Antibody variants against a carboxymuconolactone decarboxylase-like protein

The target is a carboxymuconolactone decarboxylase-like domain-containing protein from Pseudomonadota, possibly a single domain of it: MSESREKGRQVVREMLGEEFLGAMDAAAASGGFGADAASLALENAFGDAWARPGLDRRSRSLVTLGMLIAQRTPWEFSNHVRIGLANGLTEKELEEVVLHAIPYVGFPAVSIALKACKDVLGEKVATVQE

The starting binder is an antibody Fv: VH: EVQLVQSGAEVKKPGASVKVSCKASGYTFTDFYHHWVRQAPGQGLEWIGGIDTKHDDIKYRQKFQGRVTMTADTSTSTVYMELSSLRSEDTAVYYCARLWFYDPFVRPDEVRDVWGQGTLVTVSS VL: DVQVTQSPSSLSASVGDRVTITCRSSQSLSGFVGITFLSWYLHKPGKAPQLLIYEASKRASGVPDRFSGSGSGTDFTLTISSLQPEDFATYYCMQHIFGLRTFGQGTKVEIK

Predicted structure:
Amino acid sequence: MSESREKGRQVVREMLGEEFLGAMDAAAASGGFGADAASLALENAFGDAWARPGLDRRSRSLVTLGMLIAQRTPWEFSNHVRIGLANGLTEKELEEVVLHAIPYVGFPAVSIALKACKDVLGEKVATVQE
Amino acid sequence: EVQLVQSGAEVKKPGASVKVSCKASGYTFTDFYHHWVRQAPGQGLEWIGGIDTKHDDIKYRQKFQGRVTMTADTSTSTVYMELSSLRSEDTAVYYCARLWFYDPFVRPDEVRDVWGQGTLVTVSS
Amino acid sequence: DVQVTQSPSSLSASVGDRVTITCRSSQSLSGFVGITFLSWYLHKPGKAPQLLIYEASKRASGVPDRFSGSGSGTDFTLTISSLQPEDFATYYCMQHIFGLRTFGQGTKVEIK
Repeated sequence: MSESREKGRQVVREMLGEEFLGAMDAAAASGGFGADAASLALENAFGDAWARPGLDRRSRSLVTLGMLIAQRTPWEFSNHVRIGLANGLTEKELEEVVLHAIPYVGFPAVSIALKACKDVLGEKVATVQE
Repeated sequence: EVQLVQSGAEVKKPGASVKVSCKASGYTFTDFYHHWVRQAPGQGLEWIGGIDTKHDDIKYRQKFQGRVTMTADTSTSTVYMELSSLRSEDTAVYYCARLWFYDPFVRPDEVRDVWGQGTLVTVSS
Repeated sequence: DVQVTQSPSSLSASVGDRVTITCRSSQSLSGFVGITFLSWYLHKPGKAPQLLIYEASKRASGVPDRFSGSGSGTDFTLTISSLQPEDFATYYCMQHIFGLRTFGQGTKVEIK
């Protein structure tokens, strides 16, 4: 296993947990469509970029969230709201990220991000309402 | 002969605690997550929590946080779930399970869960 | 916790019917590179739950071909192509993104 792969696996474990890491490992080992993409995600995204020392994970989450709002990719944005929480962002800080994006990406992109963010944060309230 | 065998039915009063055991056999205990799921009468399935002894990772559903404790004894391949401050709505059948999780060494034709037989816990005044 | 909601809550059907059950998640269940954290279960009274479908569309070991799953992101479907007598049961979707698990409220499939 390459050094990048070992680093990437550890980053995913710390930010997303063992089951998410296991899913990525299984996809990378599948030999099917998407296996190489899963390998590149572990090695290049998490091992080479996220593991770099020059910017901490909290700050990397802020950068990533901003880009995903602009791209209007709510499924990946939801994953990174959770990663942001794991990296120490607060609910208030997540709100400020979304608000800060308004003048740069416009209300339609922000509306998509707001819904995705509320859905992730609302998990706590939903647990109480059982 | 992969199996999970749970302890017997329990009757408890409100405010008490219950501890249910689940003994695994036929596989390497530490290679898998073990979970607890319950079903109250007339209700759906409800996940309580899970334990991964290999990485010392325990997760509880938020609703049970503070009332549930899961432990494991790797020498006897046994997981335990203790639920405290019991209420009448905790009356349910409690299942332990080895739920499938992503593992690159598990072959596609081996994807399945293993469930215990269930343990009825009755909470009555 | 991520919520999942099933529709319908119950249905009546005859042997041979095509049955469709839907599940909607409160947030995306897609991981990176198309990994999907959604499973379907069958549950009969007095028996333990049985895994039918994992990763939204893959059949678990020993599950007959009449069971199929589809969907991605937040919207998922379980289809039984030709209902058999042993298929009258309650069906649950379950999400497990990030290691936490949530079952839907269940869909009871009853004989008409």

The site is mostly helical. Loops from both antibody chains meet the target's acidic E18 and E19 and the nonpolar patch around F20, A23 and M24. The light chain also reaches target W75, N79, R82, V120 and E123. Binder residues are marked heavy or light, and numbering runs sequentially along each chain.

All structures and effects here come from computer prediction, and none is measured. Each step modifies the best design so far, and its substitutions carry forward only if the variant ranks higher.

Step 1. Does light I35→M impair predicted binding to the target?

Result: No; predicted binding is about the same, and the starting design stays. In CDR-L1, isoleucine rests against target A23, M24 and A27. Methionine keeps A23 and M24 and trades A27 for F20, so one flexible nonpolar side chain seems to serve about as well as a branched one.

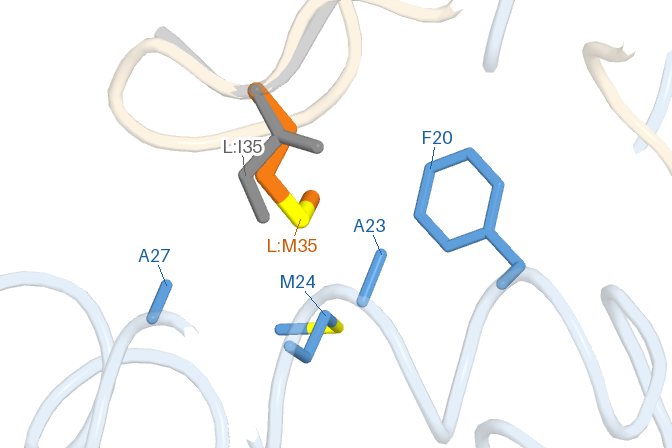
Light I35→M, with the old side chain in gray, the new one in orange, and target F20, A23, M24 and A27 in blue. Throughout, dashed lines are the polar contacts of just the one model drawn; the text goes by what most predictions agree on, which may be fewer bonds.

Step 2. Where does the variant with heavy Y33→N and light F98→D stand relative to the best design so far?

Result: Far behind in predicted binding. Heavy Y33, in CDR-H1, only grazes target E18 and E19, while light F98, in CDR-L3, nestles among target L16, F20, N79 and R82. The variant cannot be placed reliably, so its contacts are unknown. Putting a charge on that partly oily patch is a plausible cost, though the heavy substitution may contribute.

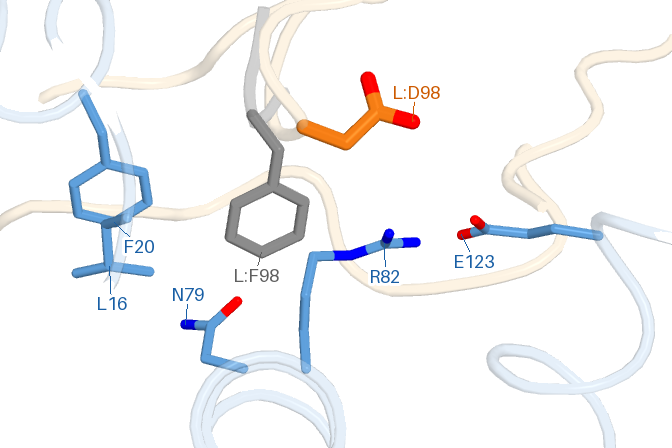
Light F98→D, overlaid on the earlier design's pose, with target L16, F20, N79, R82 and E123.

Step 3. Do light H96→N and light F98→E compromise recognition of the target?

Result: Yes, predicted recognition is severely compromised. Light H96, in CDR-L3, hydrogen-bonds to target E19 beforehand, and afterward no dependable arrangement emerges. Both variants with an acid at light 98 fare badly despite the nearby positive charge of target R82. This suggests a need for nonpolar contact, although neither tests that position alone.

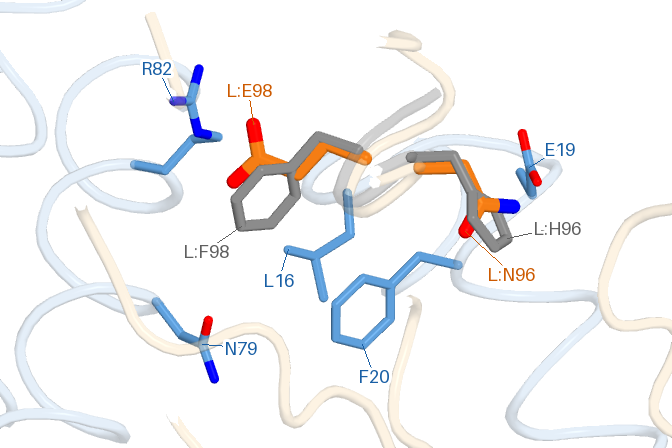
Light F98→E and H96→N, overlaid on the earlier design's pose, with target L16, E19, F20, N79 and R82.

Step 4. How would you rate light Q27→L with light I97→Y: helps, hurts, or neutral?

Result: Helps predicted binding, and both carry forward. At light 27, in CDR-L1, leucine gives up a hydrogen bond to target E123 and lies against D119 and V120. At light 97, in CDR-L3, tyrosine keeps the contact with target F20, extends to N79 and R82, and hydrogen-bonds to N79. A ring with a polar tip plausibly suits this mixed surface. Elsewhere, heavy Y102 gains target A26, and light S30 loses its backbone hydrogen bond to target N79.

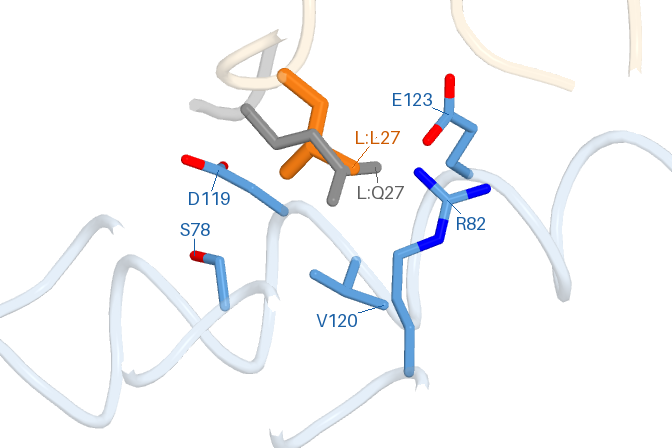
Light Q27→L with target S78, R82, D119, V120 and E123.

Step 5. Does heavy Y33→F impair modelled binding?

Result: No; modelled binding is essentially intact, and the tyrosine stays. Tyrosine only brushes target E18, whereas phenylalanine settles against E18 and E19. The hydroxyl appears dispensable, but the closer contact brings no clear gain.

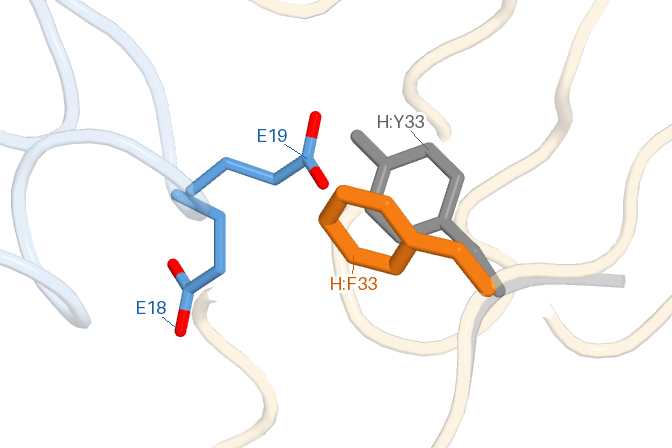
Heavy Y33→F beside target E18 and E19.

Step 6. Where does heavy H55→Y with light Y97→I stand against the best design so far?

Result: Behind it in predicted binding. At heavy 55, in CDR-H2, tyrosine still touches target E18 but lacks histidine's hydrogen bond to it. Isoleucine at light 97 keeps target F20 and loses R82 and N79, hydrogen bond included. Either loss could account for the decline.

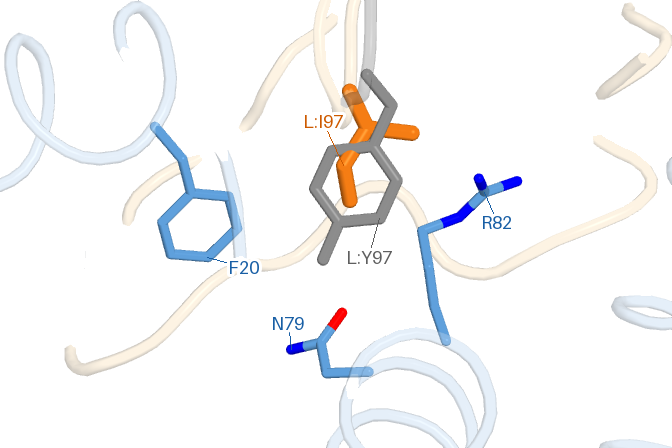
Light Y97→I with target F20, N79 and R82.

Step 7. Does heavy D103→T compromise recognition of the target?

Result: No, predicted recognition improves, and the threonine is kept. The aspartate, in CDR-H3, has no consistent target contact, and threonine only skims target E18 and G22. Removing a negative charge near the target's E18 and E19 may ease repulsion. Other contacts shift too: heavy P104 now leans on target E18, heavy H55 stops doing so, and light L27 reaches target E123.

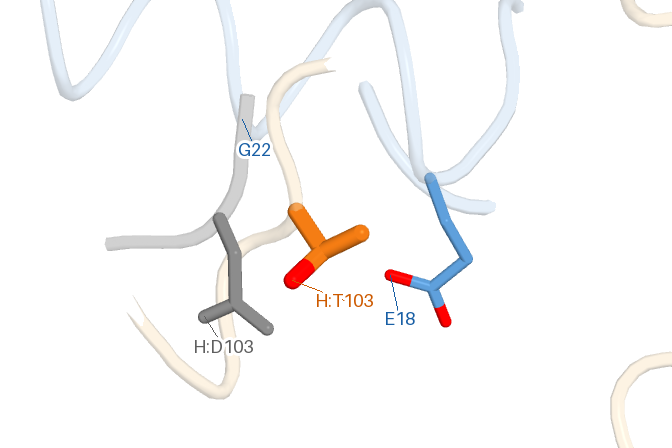
Heavy D103→T with target E18 and G22.

Step 8. Do light Y97→I and light F98→L help, hurt, or make no difference?

Result: They hurt predicted binding. Light I97 touches target F20 and R82 but cannot supply tyrosine's hydrogen bond to N79. Light L98 keeps target R82 and loses L16. The smaller side chains seem to fill this patch less well, and a new backbone hydrogen bond between light S28 and target R82 does not make up the difference.

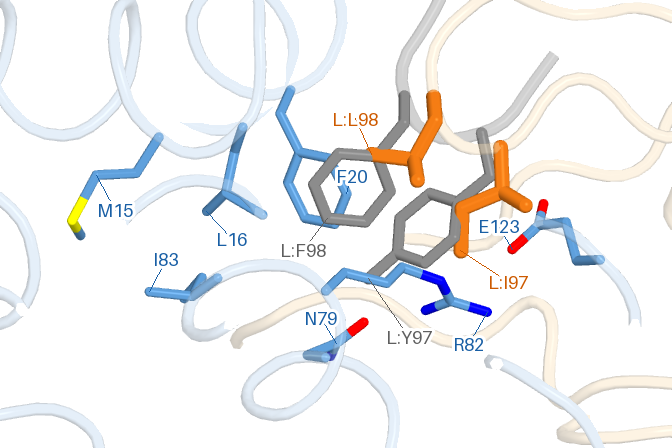
Light F98→L and Y97→I with target residues including L16, F20, N79 and R82.

Step 9. Do light I35→W and light F98→W impair computed binding?

Result: Yes, computed binding is greatly impaired. Light W35 keeps target A23 and exchanges M24 for A27, while light W98 adds target I83 to L16 and R82. Meanwhile, heavy P104 loses target E18 and L21, and light F32 loses target F20. One or both bulky rings may push neighboring loops out of place.

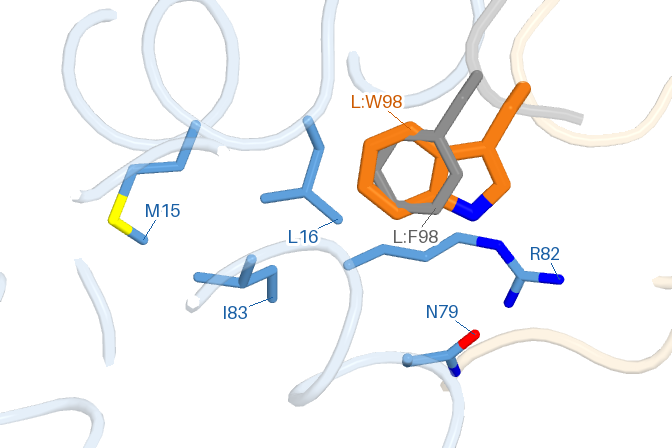
Light F98→W with target M15, L16, N79, R82 and I83.

Step 10. Where do light I35→Y and light Y97→F leave the variant relative to the best design so far?

Result: Behind, as modelled. Light Y35 retains target A23 but loses M24. Light F97 still meets target F20, N79 and R82, yet has no hydroxyl to bond with N79. Heavy P104 again parts from target E18 and L21, while heavy H55 picks up target R13. The missing hydroxyl, the ring at light 35, or both could be responsible.

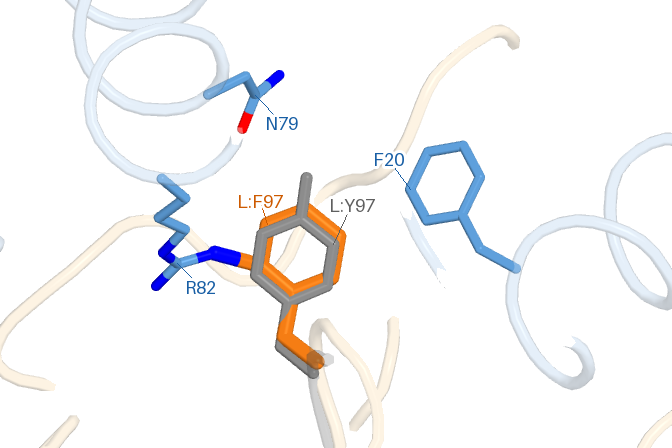
Light Y97→F with target F20, N79 and R82.

Step 11. Do light F32→K and light I35→L compromise recognition?

Result: Yes, predicted recognition falls sharply. Light F32, in CDR-L1, sits among target L16, F20, F46, E76 and I83, and light I35 covers target A23 and M24. The variant's placement is too uncertain to give new contacts. Lysine in a mostly hydrophobic pocket is the likelier cause on chemical grounds, but the leucine is not tested separately.

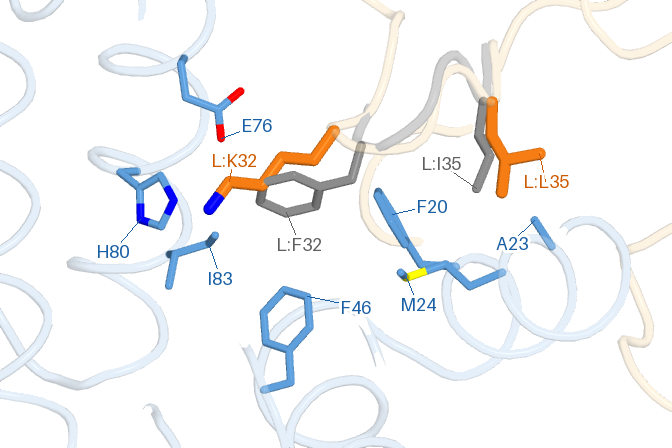
Light F32→K and I35→L, overlaid on the earlier design's pose, with target residues including F20, A23, M24, F46, E76 and I83.

Step 12. How would you rate heavy F101→K with light I35→Y: helps, hurts, or neutral?

Result: Hurts predicted binding badly. Heavy F101, in CDR-H3, lies across target E19 and A23, whereas lysine finds no lasting partner despite the nearby acid. Light Y35 swaps target M24 for A27, light F37 gains target A23, and heavy P104 loses target E18 and L21. That last loss accompanies every aromatic residue tried at light 35, which suggests crowding there. Losing the heavy F101 ring may add to the cost.

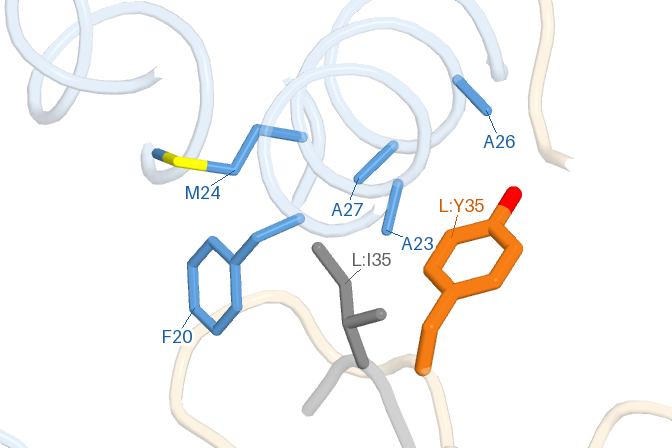
Light I35→Y with target F20, A23, M24, A26 and A27.

Step 13. Do heavy Y102→L and light L27→Q impair predicted binding?

Result: Yes, predicted binding is much weaker. Heavy Y102, in CDR-H3, spreads over target G22, A23 and A26, small residues that leave room for a flat ring. Leucine reaches only A26. Light Q27 merely grazes target R82, D119 and V120, where leucine fits against D119, V120 and E123. Light H96 also loses its hydrogen bond to target E19 and heavy P104 loses target L21, though light F37 gains target A23. Looser packing at either substituted site could explain the drop.

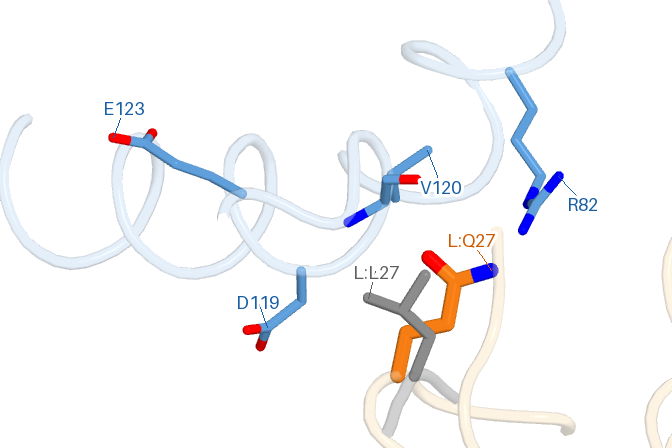
Light L27→Q with target R82, D119, V120 and E123.

Step 14. Where does light S28→F with light R101→K stand against the best design so far?

Result: Behind it in computed binding. Light 28, in CDR-L1, touches target W75 as either serine or phenylalanine. Light 101, in CDR-L3, forms a salt bridge with target E19 as either arginine or lysine. The contacts do not explain this result.

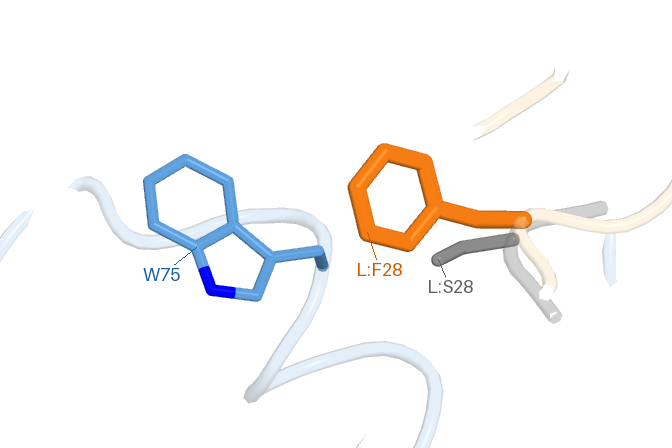
Light S28→F beside target W75.

Step 15. Do heavy Y33→F and heavy F105→Y compromise recognition of the target?

Result: No, predicted recognition improves, and both are kept. Heavy 33 contacts target E18 and E19 with either ring. At heavy 105, in CDR-H3, phenylalanine hardly reaches target E18, while tyrosine rests against it and forms a hydrogen bond. Since heavy Y33→F alone is neutral in step 5, the new hydroxyl is the likelier source of the gain, although that comparison uses an earlier design.

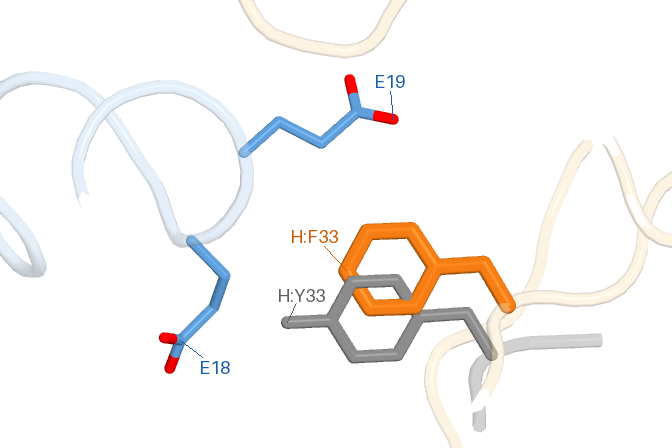
Heavy Y33→F with target E18 and E19.

The best design overall comes from step 15 and carries heavy Y33→F, D103→T and F105→Y with light Q27→L and I97→Y. It ranks far above the start, and its interface is predicted with moderate confidence.

Its sequence is: VH: EVQLVQSGAEVKKPGASVKVSCKASGYTFTDFFHHWVRQAPGQGLEWIGGIDTKHDDIKYRQKFQGRVTMTADTSTSTVYMELSSLRSEDTAVYYCARLWFYTPYVRPDEVRDVWGQGTLVTVSS VL: DVQVTQSPSSLSASVGDRVTITCRSSLSLSGFVGITFLSWYLHKPGKAPQLLIYEASKRASGVPDRFSGSGSGTDFTLTISSLQPEDFATYYCMQHYFGLRTFGQGTKVEIK

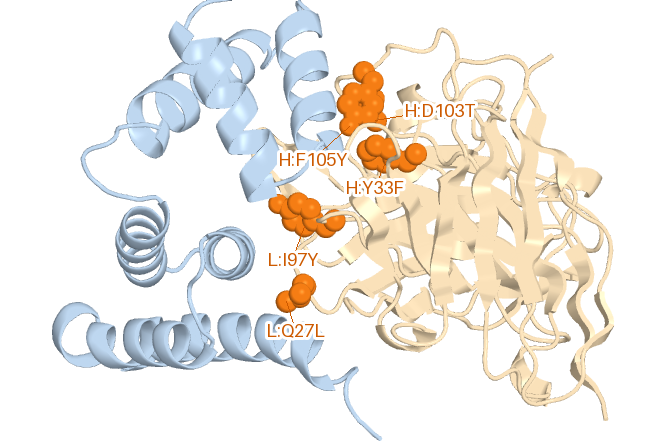
The whole final complex, with the target in pale blue, the binder in pale orange, and side chains that differ from the start as orange spheres.

Around target E18 and E19, the predictions favor hydrogen-bond donors at heavy H55, heavy Y105 and light H96, a salt bridge from light R101, and neutral threonine over aspartate at heavy 103. Along the same helix, they favor the flat rings of heavy F101 and Y102, while heavy 33 accepts phenylalanine or tyrosine.

Between target L16, F20, N79 and R82, the favored pair is light Y97, with its hydrogen-bonding hydroxyl, and light F98. Medium-sized nonpolar residues suit the flanks: leucine at light 27 near target V120, and isoleucine or methionine at light 35 over target A23 and M24. Light F32 seems worth retaining, although its earlier contacts are not evident in the final model.

The predictions disfavor acids at light 98, lysine at light 32 or heavy 101, large rings at light 35, and smaller aliphatic residues in place of the rings at light 97, light 98 and heavy 102. These cautions all come from paired substitutions, so each position's share remains an inference.